A surface crowded with arginine and lysine poses a double problem for a binder, because each side chain ends in a positive charge but reaches it through a stretch of hydrocarbon. The site considered here, on a bacterial GIY-YIG domain-containing protein, mixed such residues with aromatic rings, so an antibody Fv had both charge and shape to accommodate.

Target sequence: MKLMKIFYVYILASKKDGFLYTGLTSDLPKRIWEHKEGVAEGHTKSYSIKRLVYYEIHDTFEQAEIREKRIKRWRREWKDRLVEERNPEWNDLYSEICK

Starting Fv: VH: EVQLVESGGGLVQPGGSLRLSCAASGFDFSDFWMNWVRQAPGKGLEWVGEILDESNDYTTHYAESVKGRFTISRDDSKNSLYLQMNSLKTEDTAVYYCARDSRPSLSENDDDYIDDPWGQGTTVTVSS VL: DIVMTQTPLSLSVTPGQPASISCKSSQSLQAYGDNAPLNWVLQKPGQSPQRLIYEVSNRASGVPDRFSGSGSGTDFTLKISRVEAEDVGVYYCMQNDLVTTFGQGTKLEIK

Predicted structure:
């Protein structure tokens, strides 16, 4: 039985001190695969931003969209703190979400 | 060096349509979210809406007062922002400014807010 | 929508004296940590608006240090320690969380 549709707000990094990208998706494994394979939109301007370093779950699209927009407007320092609260080593979380 | 230049304002009758343009230069336009803000004669500033970048599917958001009547679009190949205004009302009479969001969509480091460029505005008059 | 309410709406100041403008939001403004998406914008006569303060208390580039911002939650303040003739214009508080809303503006004049 399928549960309610859920939405992910996530952060990608090129490396720890590199570029960050904030995104929103209902299918996190598929979306991260698209980024890693270079088929996601905006890839022509990408600086190899492929490492999943953070994600969080929301029950509605509206909640996720509000959160995504807020995070996109944050200073880098605040984004770094958000990632480091749960992922202090900046590990790629992709294998974890595919299990 | 950063410049935003609005154009397309003019006199139009109620119920009419008008399309405003904003030409951007001096920065990588495609990396930034863009805004329209208006100011009615003798009144304060009112946000009209925004358009996000390509990585966010060019998503738009609008003030309630214009939702359903106004459409924001952009053409990154021309460094241009547009505002299509339909079903115009006398209350839409204003100077319309385009404005860039202060930070780029993608960033390796945040610099401080260096500038917050606004155009000089273009005047729209809705009158019989 | 978040309503931003400014007081006073008009302010007449002798040069060299301080000025203070209050801004209240209808809801607590949300941000990470102590910072909120609360800005102050100045529109000088005949000019386009320019941002003075972002994230409550940070001065934009080129803004003199006589301008300072403070506040939290729903209550925010812009202070000018010594008003100069070039400071005349209309000051707006502005929140830019999901949607952007402006206060009514405070017109500053020199006596």
């Amino acid at each position: 039985m399928k549960l309610m549709k859920i939405f992910y707000v996530y952060i990608l990094a090129s490396k720890k001190d590199g570029f960050l990208y904030t995104g929103l998706t209902s299918d996190l494994p598929k979306r991260i695969w698209e980024h890693k394979e270079g088929v996601a939109e905006g890839h022509t301007k990408s600086y190899s931003i492929k490492r999943l370093v953070y994600y969080e779950i929301h029950d509605t699209f509206e909640q996720a969209e509000i959160r995504e927009k807020r995070i996109k407007r944050w200073r880098r320092e605040w984004k770094d703190r958000l990632v480091e609260e749960r992922n202090p080593e900046w590990n790629d979380l992709y294998s974890e979400i595919c299990k | 060096e950063v410049q935003l230049v609005e154009s397309g304002g003019g006199l139009v009758q109620p119920g009419g349509s008008l399309r405003l343009s904003c030409a951007a230069s001096g920065f990588d336009f495609s990396d930034f979210w863009m805004n329209w803000v208006r100011q009615a004669p003798g009144k304060g500033l009112e946000w009209v809406g925004e358009i996000l970048d390509e990585s966010n599917d060019y998503t738009t958001h609008y003030a309630e007062s214009v939702k359903g009547r106004f459409t924001i679009s952009r053409d990154d190949s021309k460094n241009s922002l547009y505002l299509q205004m339909n079903s115009l009302k006398t209350e839409d009479t204003a100077v319309y400014y385009c404005a860039r969001d202060s930070r780029p969509s993608l960033s390796e480091n945040d610099d401080d807010y260096i500038d917050d460029p606004w155009g000089q505005g273009t005047t729209v008059t809705v009158s019989s | 929508d978040i309503v931003m309410t400014q007081t006073p709406l008009s302010l007449s100041v002798t040069p060299g004296q301080p000025a203070s403008i209050s801004c209240k939001s209808s809801q607590s403004l949300q941000a990470y940590g102590d910072n909120a998406p609360l800005n102050w914008v100045l529109q000088k006569p005949g000019q386009s608006p320019q941002r003075l303060i972002y994230e409550v208390s940070n001065r934009a580039s080129g803004v003199p240090d006589r301008f300072s911002g403070s506040g939290s939650g729903t209550d925010f303040t812009l202070k000018i320690s010594r008003v100069e003739a070039e400071d005349v214009g209309v000051y707006y508080c502005m929140q830019n969380d999901l949607v952007t809303t402006f206060g009514q503006g405070t017109k500053l004049e020199i006596k």

The structures and binding outcomes below were all computed, with no measurements behind them. Residues are numbered sequentially along each chain, not by an antibody scheme, and those without a heavy-chain or light-chain label belong to the target.

## Round 1

Versus the starting design, heavy-chain S30N with light-chain N58T and V99M was predicted to bind about equally well. The methionine reached R73, whereas valine had only grazed K69, and neither of the other new residues made steady contact. Elsewhere, K69 lost its salt bridge to heavy-chain E50 and its hydrogen bond to the light-chain L98 backbone. Gains and losses may have cancelled, and the starting design was kept.

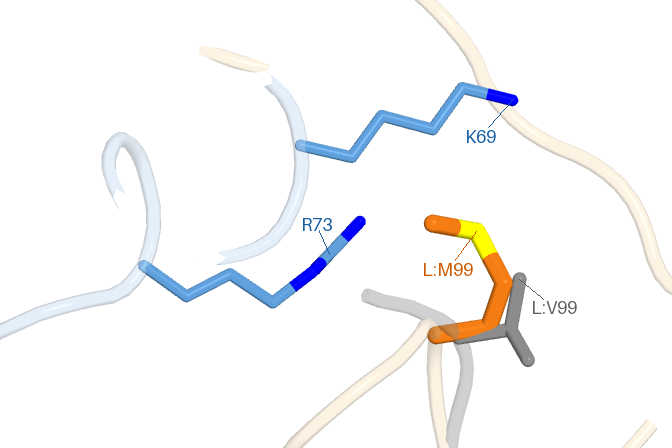
Light-chain V99M near K69 and R73, with the old binder laid onto the new pose, the old side chain gray, the new one orange and target residues blue. These views use one predicted model apiece and draw its polar contacts as dashes; the text follows the consensus of the predictions, so the two can differ.

## Round 2

For the light-chain Y54L and L98K variant, predicted affinity fell sharply. Light-chain L98 had rested against I66 and K69, while the framework tyrosine had only brushed R75. The variant could not be placed reliably, leaving its contacts unknown. A lysine beside K69 plausibly replaced nonpolar packing with repulsion, but the substitutions were not separated. Both were discarded.

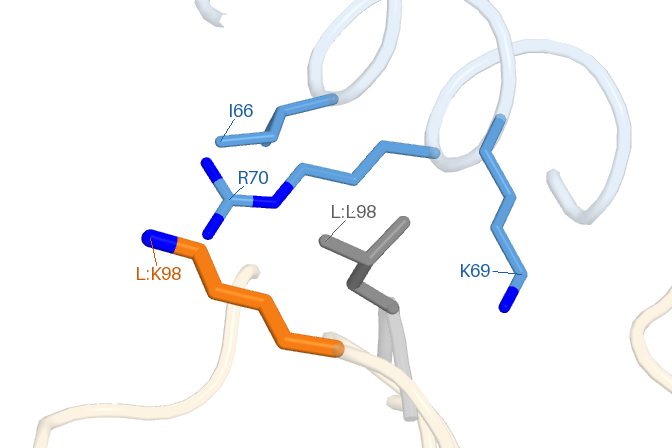
Light-chain L98K laid onto the earlier pose, beside I66, K69 and R70.

## Round 3

The change to heavy-chain S107W and light-chain L98Y was computed to be neutral for binding. Tyrosine preserved leucine's contacts with I66 and K69 and added a hydrogen bond to E65. Tryptophan lay against F19, but the backbone hydrogen bond that serine had made with L20 disappeared. The pose shifted and other heavy-chain packing was lost, suggesting an even exchange. Neither substitution was retained.

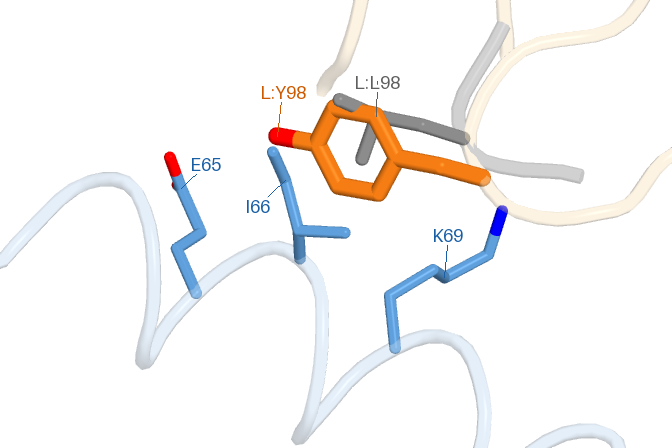
Light-chain L98Y with target residues E65, I66 and K69.

## Round 4

Versus the best design so far, heavy-chain S30T and D101K with light-chain N96S were predicted to bind worse. R73 had formed a salt bridge with heavy-chain D101 and a hydrogen bond with the light-chain N96 backbone; heavy-chain S30 had no steady partner. No dependable pose emerged. Placing a positive charge near R73 was a likely cause, though not an isolated one, and the set was dropped.

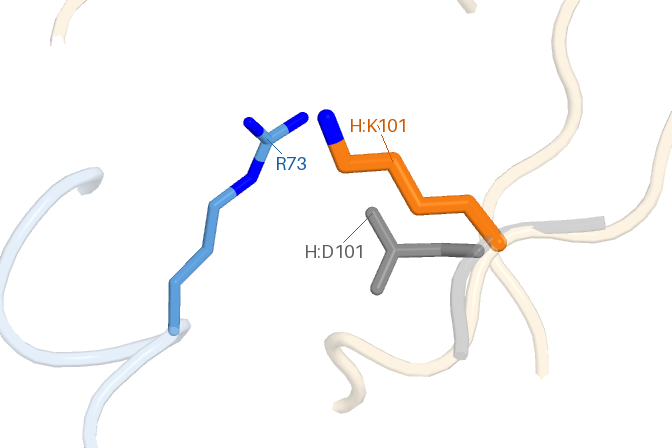
Heavy-chain D101K laid onto the earlier pose, beside R73.

## Round 5

For the light-chain N96E variant, predicted affinity stayed level. The backbone hydrogen bond to R73 gave way to a glancing contact, and the glutamate formed no salt bridge. An acid near an arginine apparently offered little without suitable geometry, so the asparagine stayed.

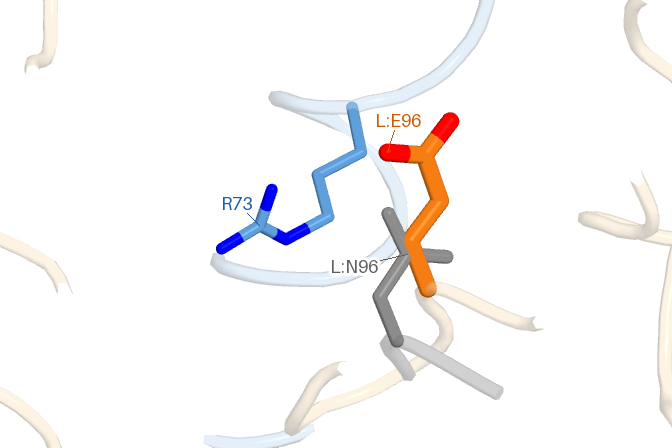
Light-chain N96E beside target residue R73.

## Round 6

The combination of heavy-chain R103K, P104S and E108R was neutral for modelled binding. Lysine leaned on R73 where arginine had hydrogen-bonded to its backbone, and serine grazed K72 where proline had made no steady contact. Despite its reversed charge, heavy-chain position 108 still packed against F19 and bonded to R76 through its backbone, interactions that need no particular charge. Nothing was carried forward.

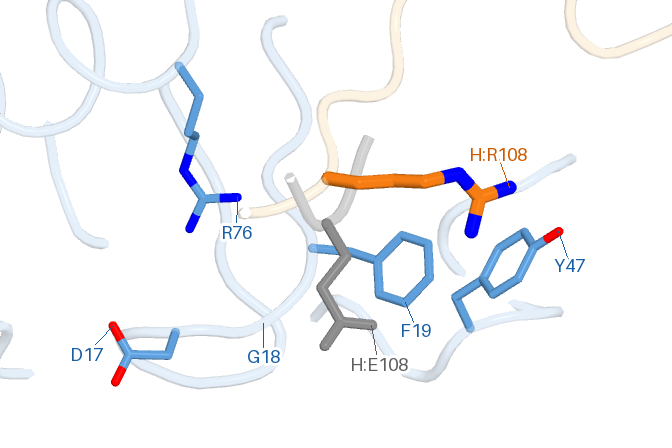
Heavy-chain E108R with D17, G18, F19, Y47 and R76.

## Round 7

Against the best design so far, heavy-chain D31Q was expected to bind equally well. Aspartate had lacked a steady contact, and glutamine only skimmed F19 and Y47. Meanwhile the heavy-chain S107 backbone switched its hydrogen bond from L20 to R76. The substituted position seemed too peripheral to matter much, and the aspartate was kept.

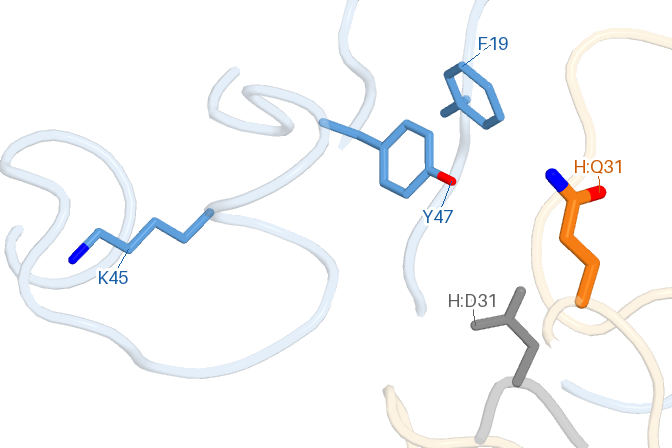
Heavy-chain D31Q with F19, K45 and Y47.

## Round 8

With heavy-chain L106D, computed affinity remained about the same. Leucine had packed against Y21 and I49. In a shifted pose, aspartate instead formed a salt bridge with K79 and met L20 through packing and a backbone hydrogen bond. Polar interactions apparently compensated for the nonpolar ones without surpassing them, and the substitution was set aside.

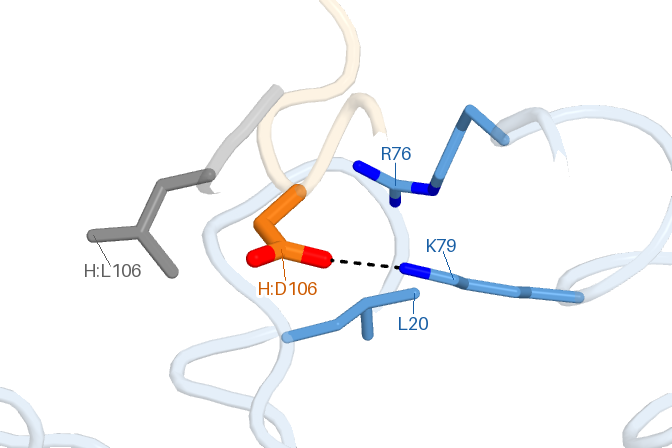
Heavy-chain L106D near L20, R76 and K79, with the old binder laid onto the new pose.

## Round 9

Heavy-chain E50A and E108Q, together with light-chain G33R, were predicted to be strongly destabilizing for binding. Alanine removed the carboxylate that had bridged K69 and R73, while arginine added positive charge at a position previously without steady contact. Either seemed a likelier cause than the glutamine, since that position, by F19 and R76, had accepted arginine in round 6. No trustworthy pose was available to check this inference, and the variant was rejected.

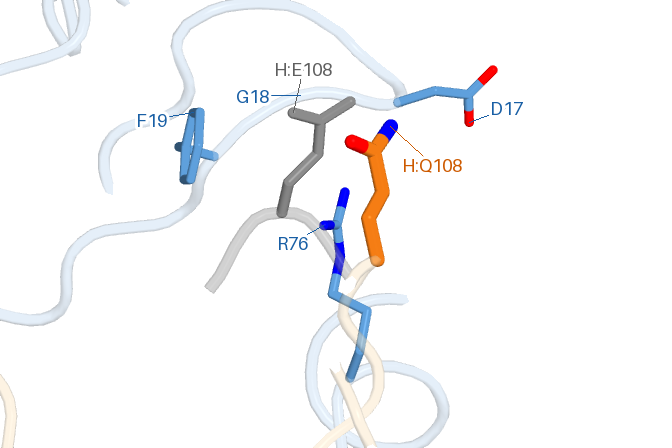
Heavy-chain E108Q laid onto the earlier pose, near D17, G18, F19 and R76.

## Round 10

Versus the best design so far, still the starting Fv, heavy-chain R103D was predicted to bind worse. Arginine had donated a hydrogen bond to the R73 backbone, whereas aspartate scarcely reached K72. Lysine had been tolerated here in round 6 while packing against R73, so a long, basic side chain may have suited this spot despite the site's positive charge. The arginine was retained.

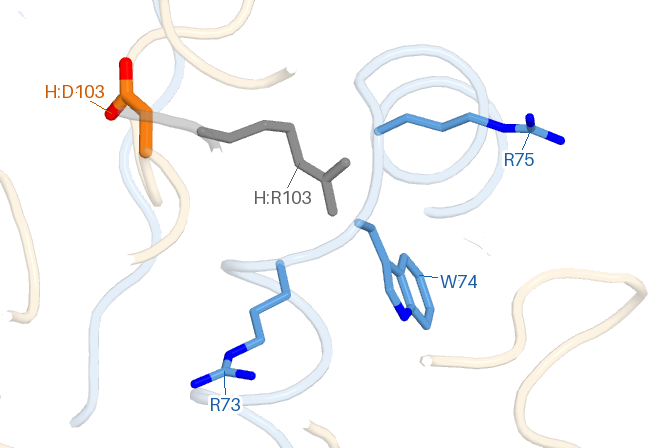
Heavy-chain R103D with R73, W74 and R75.

## Round 11

For the light-chain A31G variant, predicted affinity rose greatly. Alanine had made no steady contact, and glycine only brushed W74 and W78, so local contacts did not explain the gain. Elsewhere, heavy-chain S55 met H43 and the light-chain L98 backbone bonded to R73, while the salt bridges from heavy-chain E50 to K69 and heavy-chain D101 to R73 were lost. Glycine lacks a side chain and permits unusual backbone angles, which may have let the loop settle beside the tryptophans. This became the best design so far.

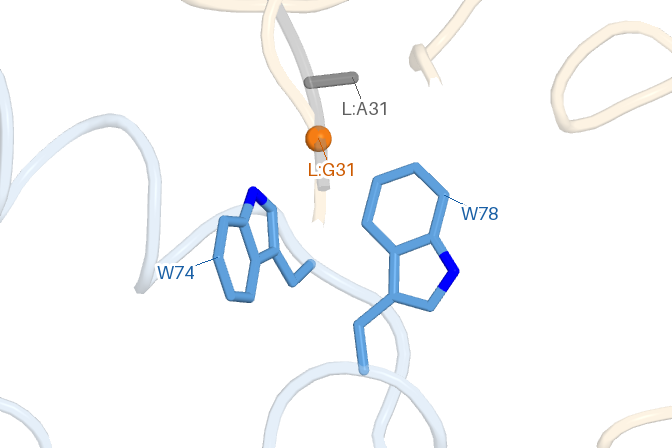
Light-chain A31G beside W74 and W78.

## Round 12

On this new background, light-chain E55Y was computed to destabilize binding. Glutamate had formed a salt bridge with R75, although it also lay near the like-charged E77. Tyrosine kept the packing against W78 and hydrogen-bonded to the R73 backbone, but gave up the ion pair. That loss probably mattered, even though the heavy-chain salt bridges lost in round 11 returned. The substitution was discarded.

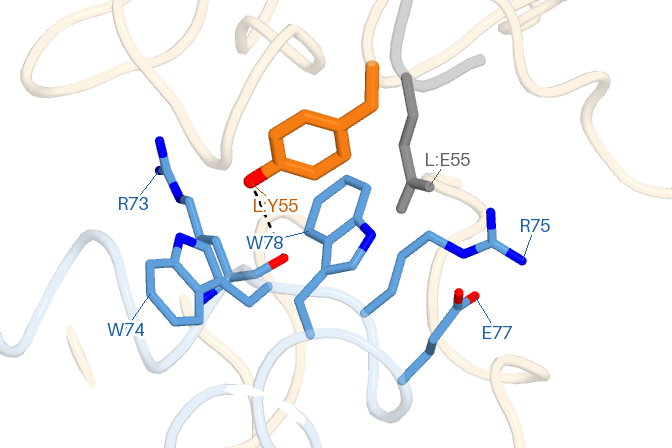
Light-chain E55Y with R73, W74, R75, E77 and W78.

## Round 13

Compared with the best design so far, heavy-chain S55L with light-chain E55D was predicted to bind better. Serine had touched only H43, but leucine spread across Y21, H43, T44, Y47 and I49, and neighboring heavy-chain E54 gained a hydrogen bond to Y47. The shorter light-chain acid kept the R75 salt bridge and W78 packing without the close approach to E77. Nonpolar burial and reduced repulsion could each have contributed, and both substitutions were carried forward.

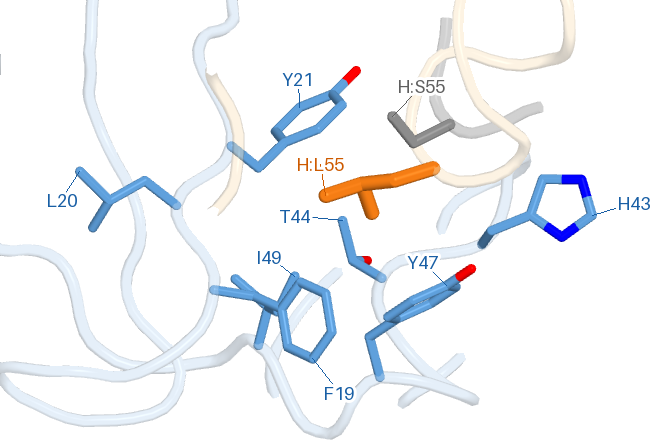
Heavy-chain S55L among target residues including Y21, H43, T44, Y47 and I49.

## Round 14

For the light-chain Q30L, P37L and N96S variant, modelled affinity rose. Light-chain L30 maintained packing against R70 and gained a backbone hydrogen bond to W74. Light-chain L37 extended proline's contact with W78 to R73 and R75, while the serine, like the asparagine it replaced, barely met R73. The leucines plausibly suited the tryptophan ring and the hydrocarbon portions of the arginines, although no substitution could be credited alone. All three were adopted.

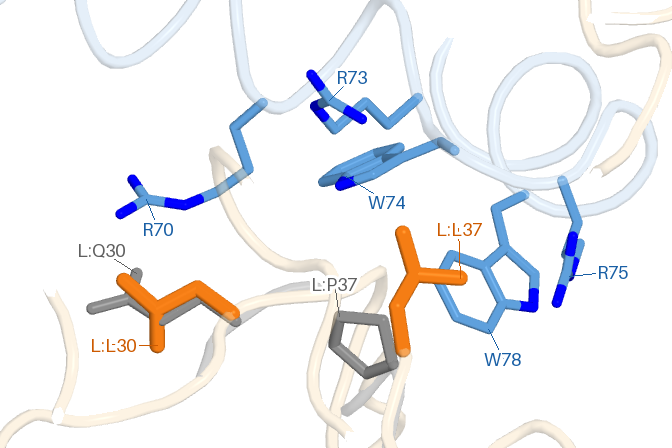
Light-chain P37L and Q30L with R70, R73, W74, R75 and W78.

## Round 15

The pairing of heavy-chain L55Y and light-chain G31S was strongly destabilizing for predicted binding. Tyrosine held Y47 and I49 and reached F19, but abandoned Y21, H43 and T44. Serine pressed more closely than glycine on W74 and W78, while adjacent light-chain L30 lost its contacts with R70 and W74. Extra bulk at either position may have displaced useful interactions, and neither substitution was kept.

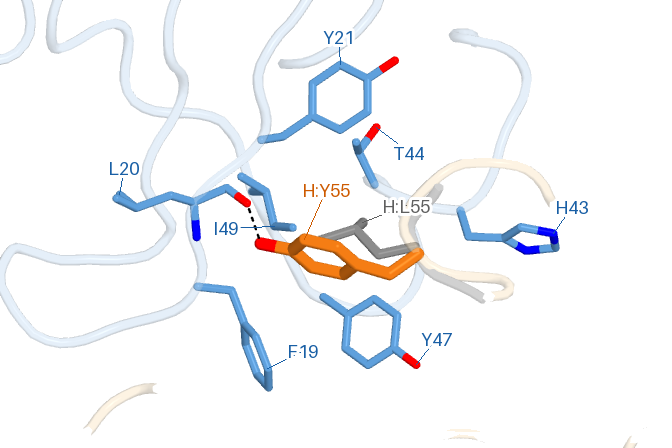
Heavy-chain L55Y among target residues including F19, Y21, H43, Y47 and I49.

## Round 16

Versus the best design so far, heavy-chain E54N with light-chain A36F was predicted to bind far worse. Asparagine stayed against H43 but hydrogen-bonded there instead of to Y47. Phenylalanine, like alanine, only grazed W78, yet light-chain L30 lost its bond to W74 and light-chain Y32 its packing against E85. The missing Y47 bond or a disturbed light-chain loop might have been responsible. The pair was rejected.

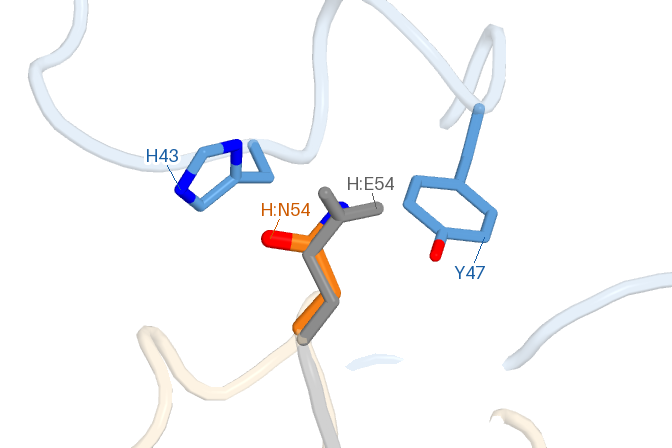
Heavy-chain E54N beside H43 and Y47.

## Round 17

With heavy-chain L55D and D57L, expected affinity fell. The new aspartate hydrogen-bonded to H43 but surrendered the wider packing over Y21, T44, Y47 and I49. The new leucine made no steady contact where aspartate had skimmed G42 and H43. The pose shifted, and heavy-chain E54 lost H43 and Y47. A short, charged side chain probably fitted this largely nonpolar patch poorly, and both substitutions were dropped.

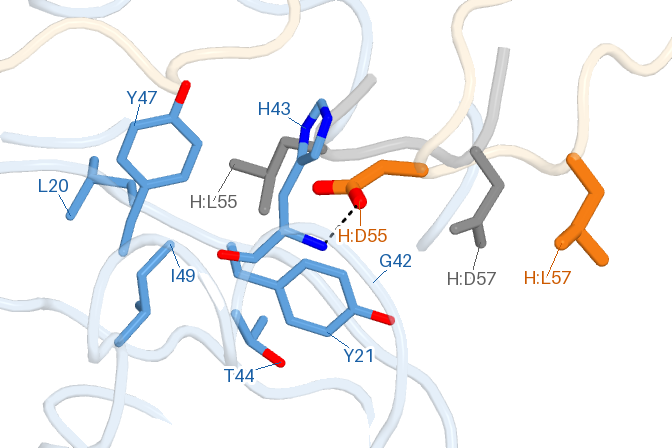
Heavy-chain L55D and D57L with target residues including Y21, G42, H43, Y47 and I49.

## Round 18

The change to heavy-chain D110N and light-chain D97E was computed to be destabilizing for binding. The heavy-chain position had no steady contact before or after. Glutamate preserved the salt bridge to R70 but lost aspartate's packing there, and light-chain L98 came away from K69. The longer acid may have fitted less snugly, though removing a heavy-chain negative charge could also have reduced long-range attraction. Neither was retained.

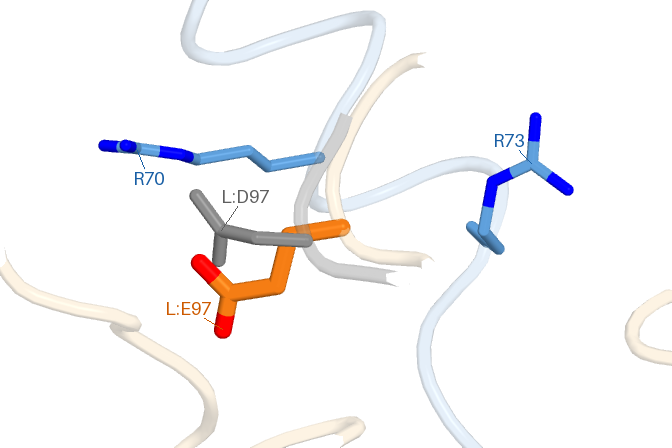
Light-chain D97E beside R70 and R73.

## The resulting design

The best design overall came from round 14 and was predicted to bind far better than the start. It carried heavy-chain S55L and light-chain Q30L, A31G, P37L, E55D and N96S.

Final Fv: VH: EVQLVESGGGLVQPGGSLRLSCAASGFDFSDFWMNWVRQAPGKGLEWVGEILDELNDYTTHYAESVKGRFTISRDDSKNSLYLQMNSLKTEDTAVYYCARDSRPSLSENDDDYIDDPWGQGTTVTVSS VL: DIVMTQTPLSLSVTPGQPASISCKSSQSLLGYGDNALLNWVLQKPGQSPQRLIYDVSNRASGVPDRFSGSGSGTDFTLKISRVEAEDVGVYYCMQSDLVTTFGQGTKLEIK

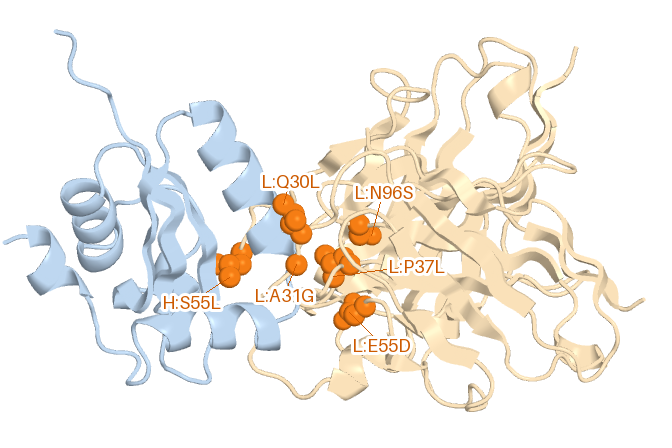
The whole final complex, with the target pale blue, the binder pale orange and side chains that differ from the start as orange spheres.

The predictions favored acids with definite partners: heavy-chain E50 at R73, light-chain D55 at R75 and light-chain D97 at R70. Around these they favored nonpolar packing, with light-chain L30, L37 and L98 against the basic side chains and light-chain Y32 spanning W74, W78, R81 and L82 while bonding to E85. Glycine at light-chain position 31 gave the only improvement traceable to a single substitution. On the patch around Y21, H43 and Y47, the preferred arrangement was a medium-sized aliphatic residue at heavy-chain position 55 beside a hydrogen-bonding glutamate at 54. Heavy-chain positions 104 to 106 held L20, R76 and K79 through their backbone.

The single substitutions argued against removing the acid that faced R75 or placing aspartate at heavy-chain position 103. With less certainty, the combined ones argued against new lysines near K69 and R73, added bulk at light-chain positions 31 and 36, a longer acid at light-chain position 97, and tyrosine or aspartate at heavy-chain position 55. Negative charge added on its own brought no predicted gain; the favored designs combined well-placed acids with close packing and room for the light-chain loop beside the target's tryptophans.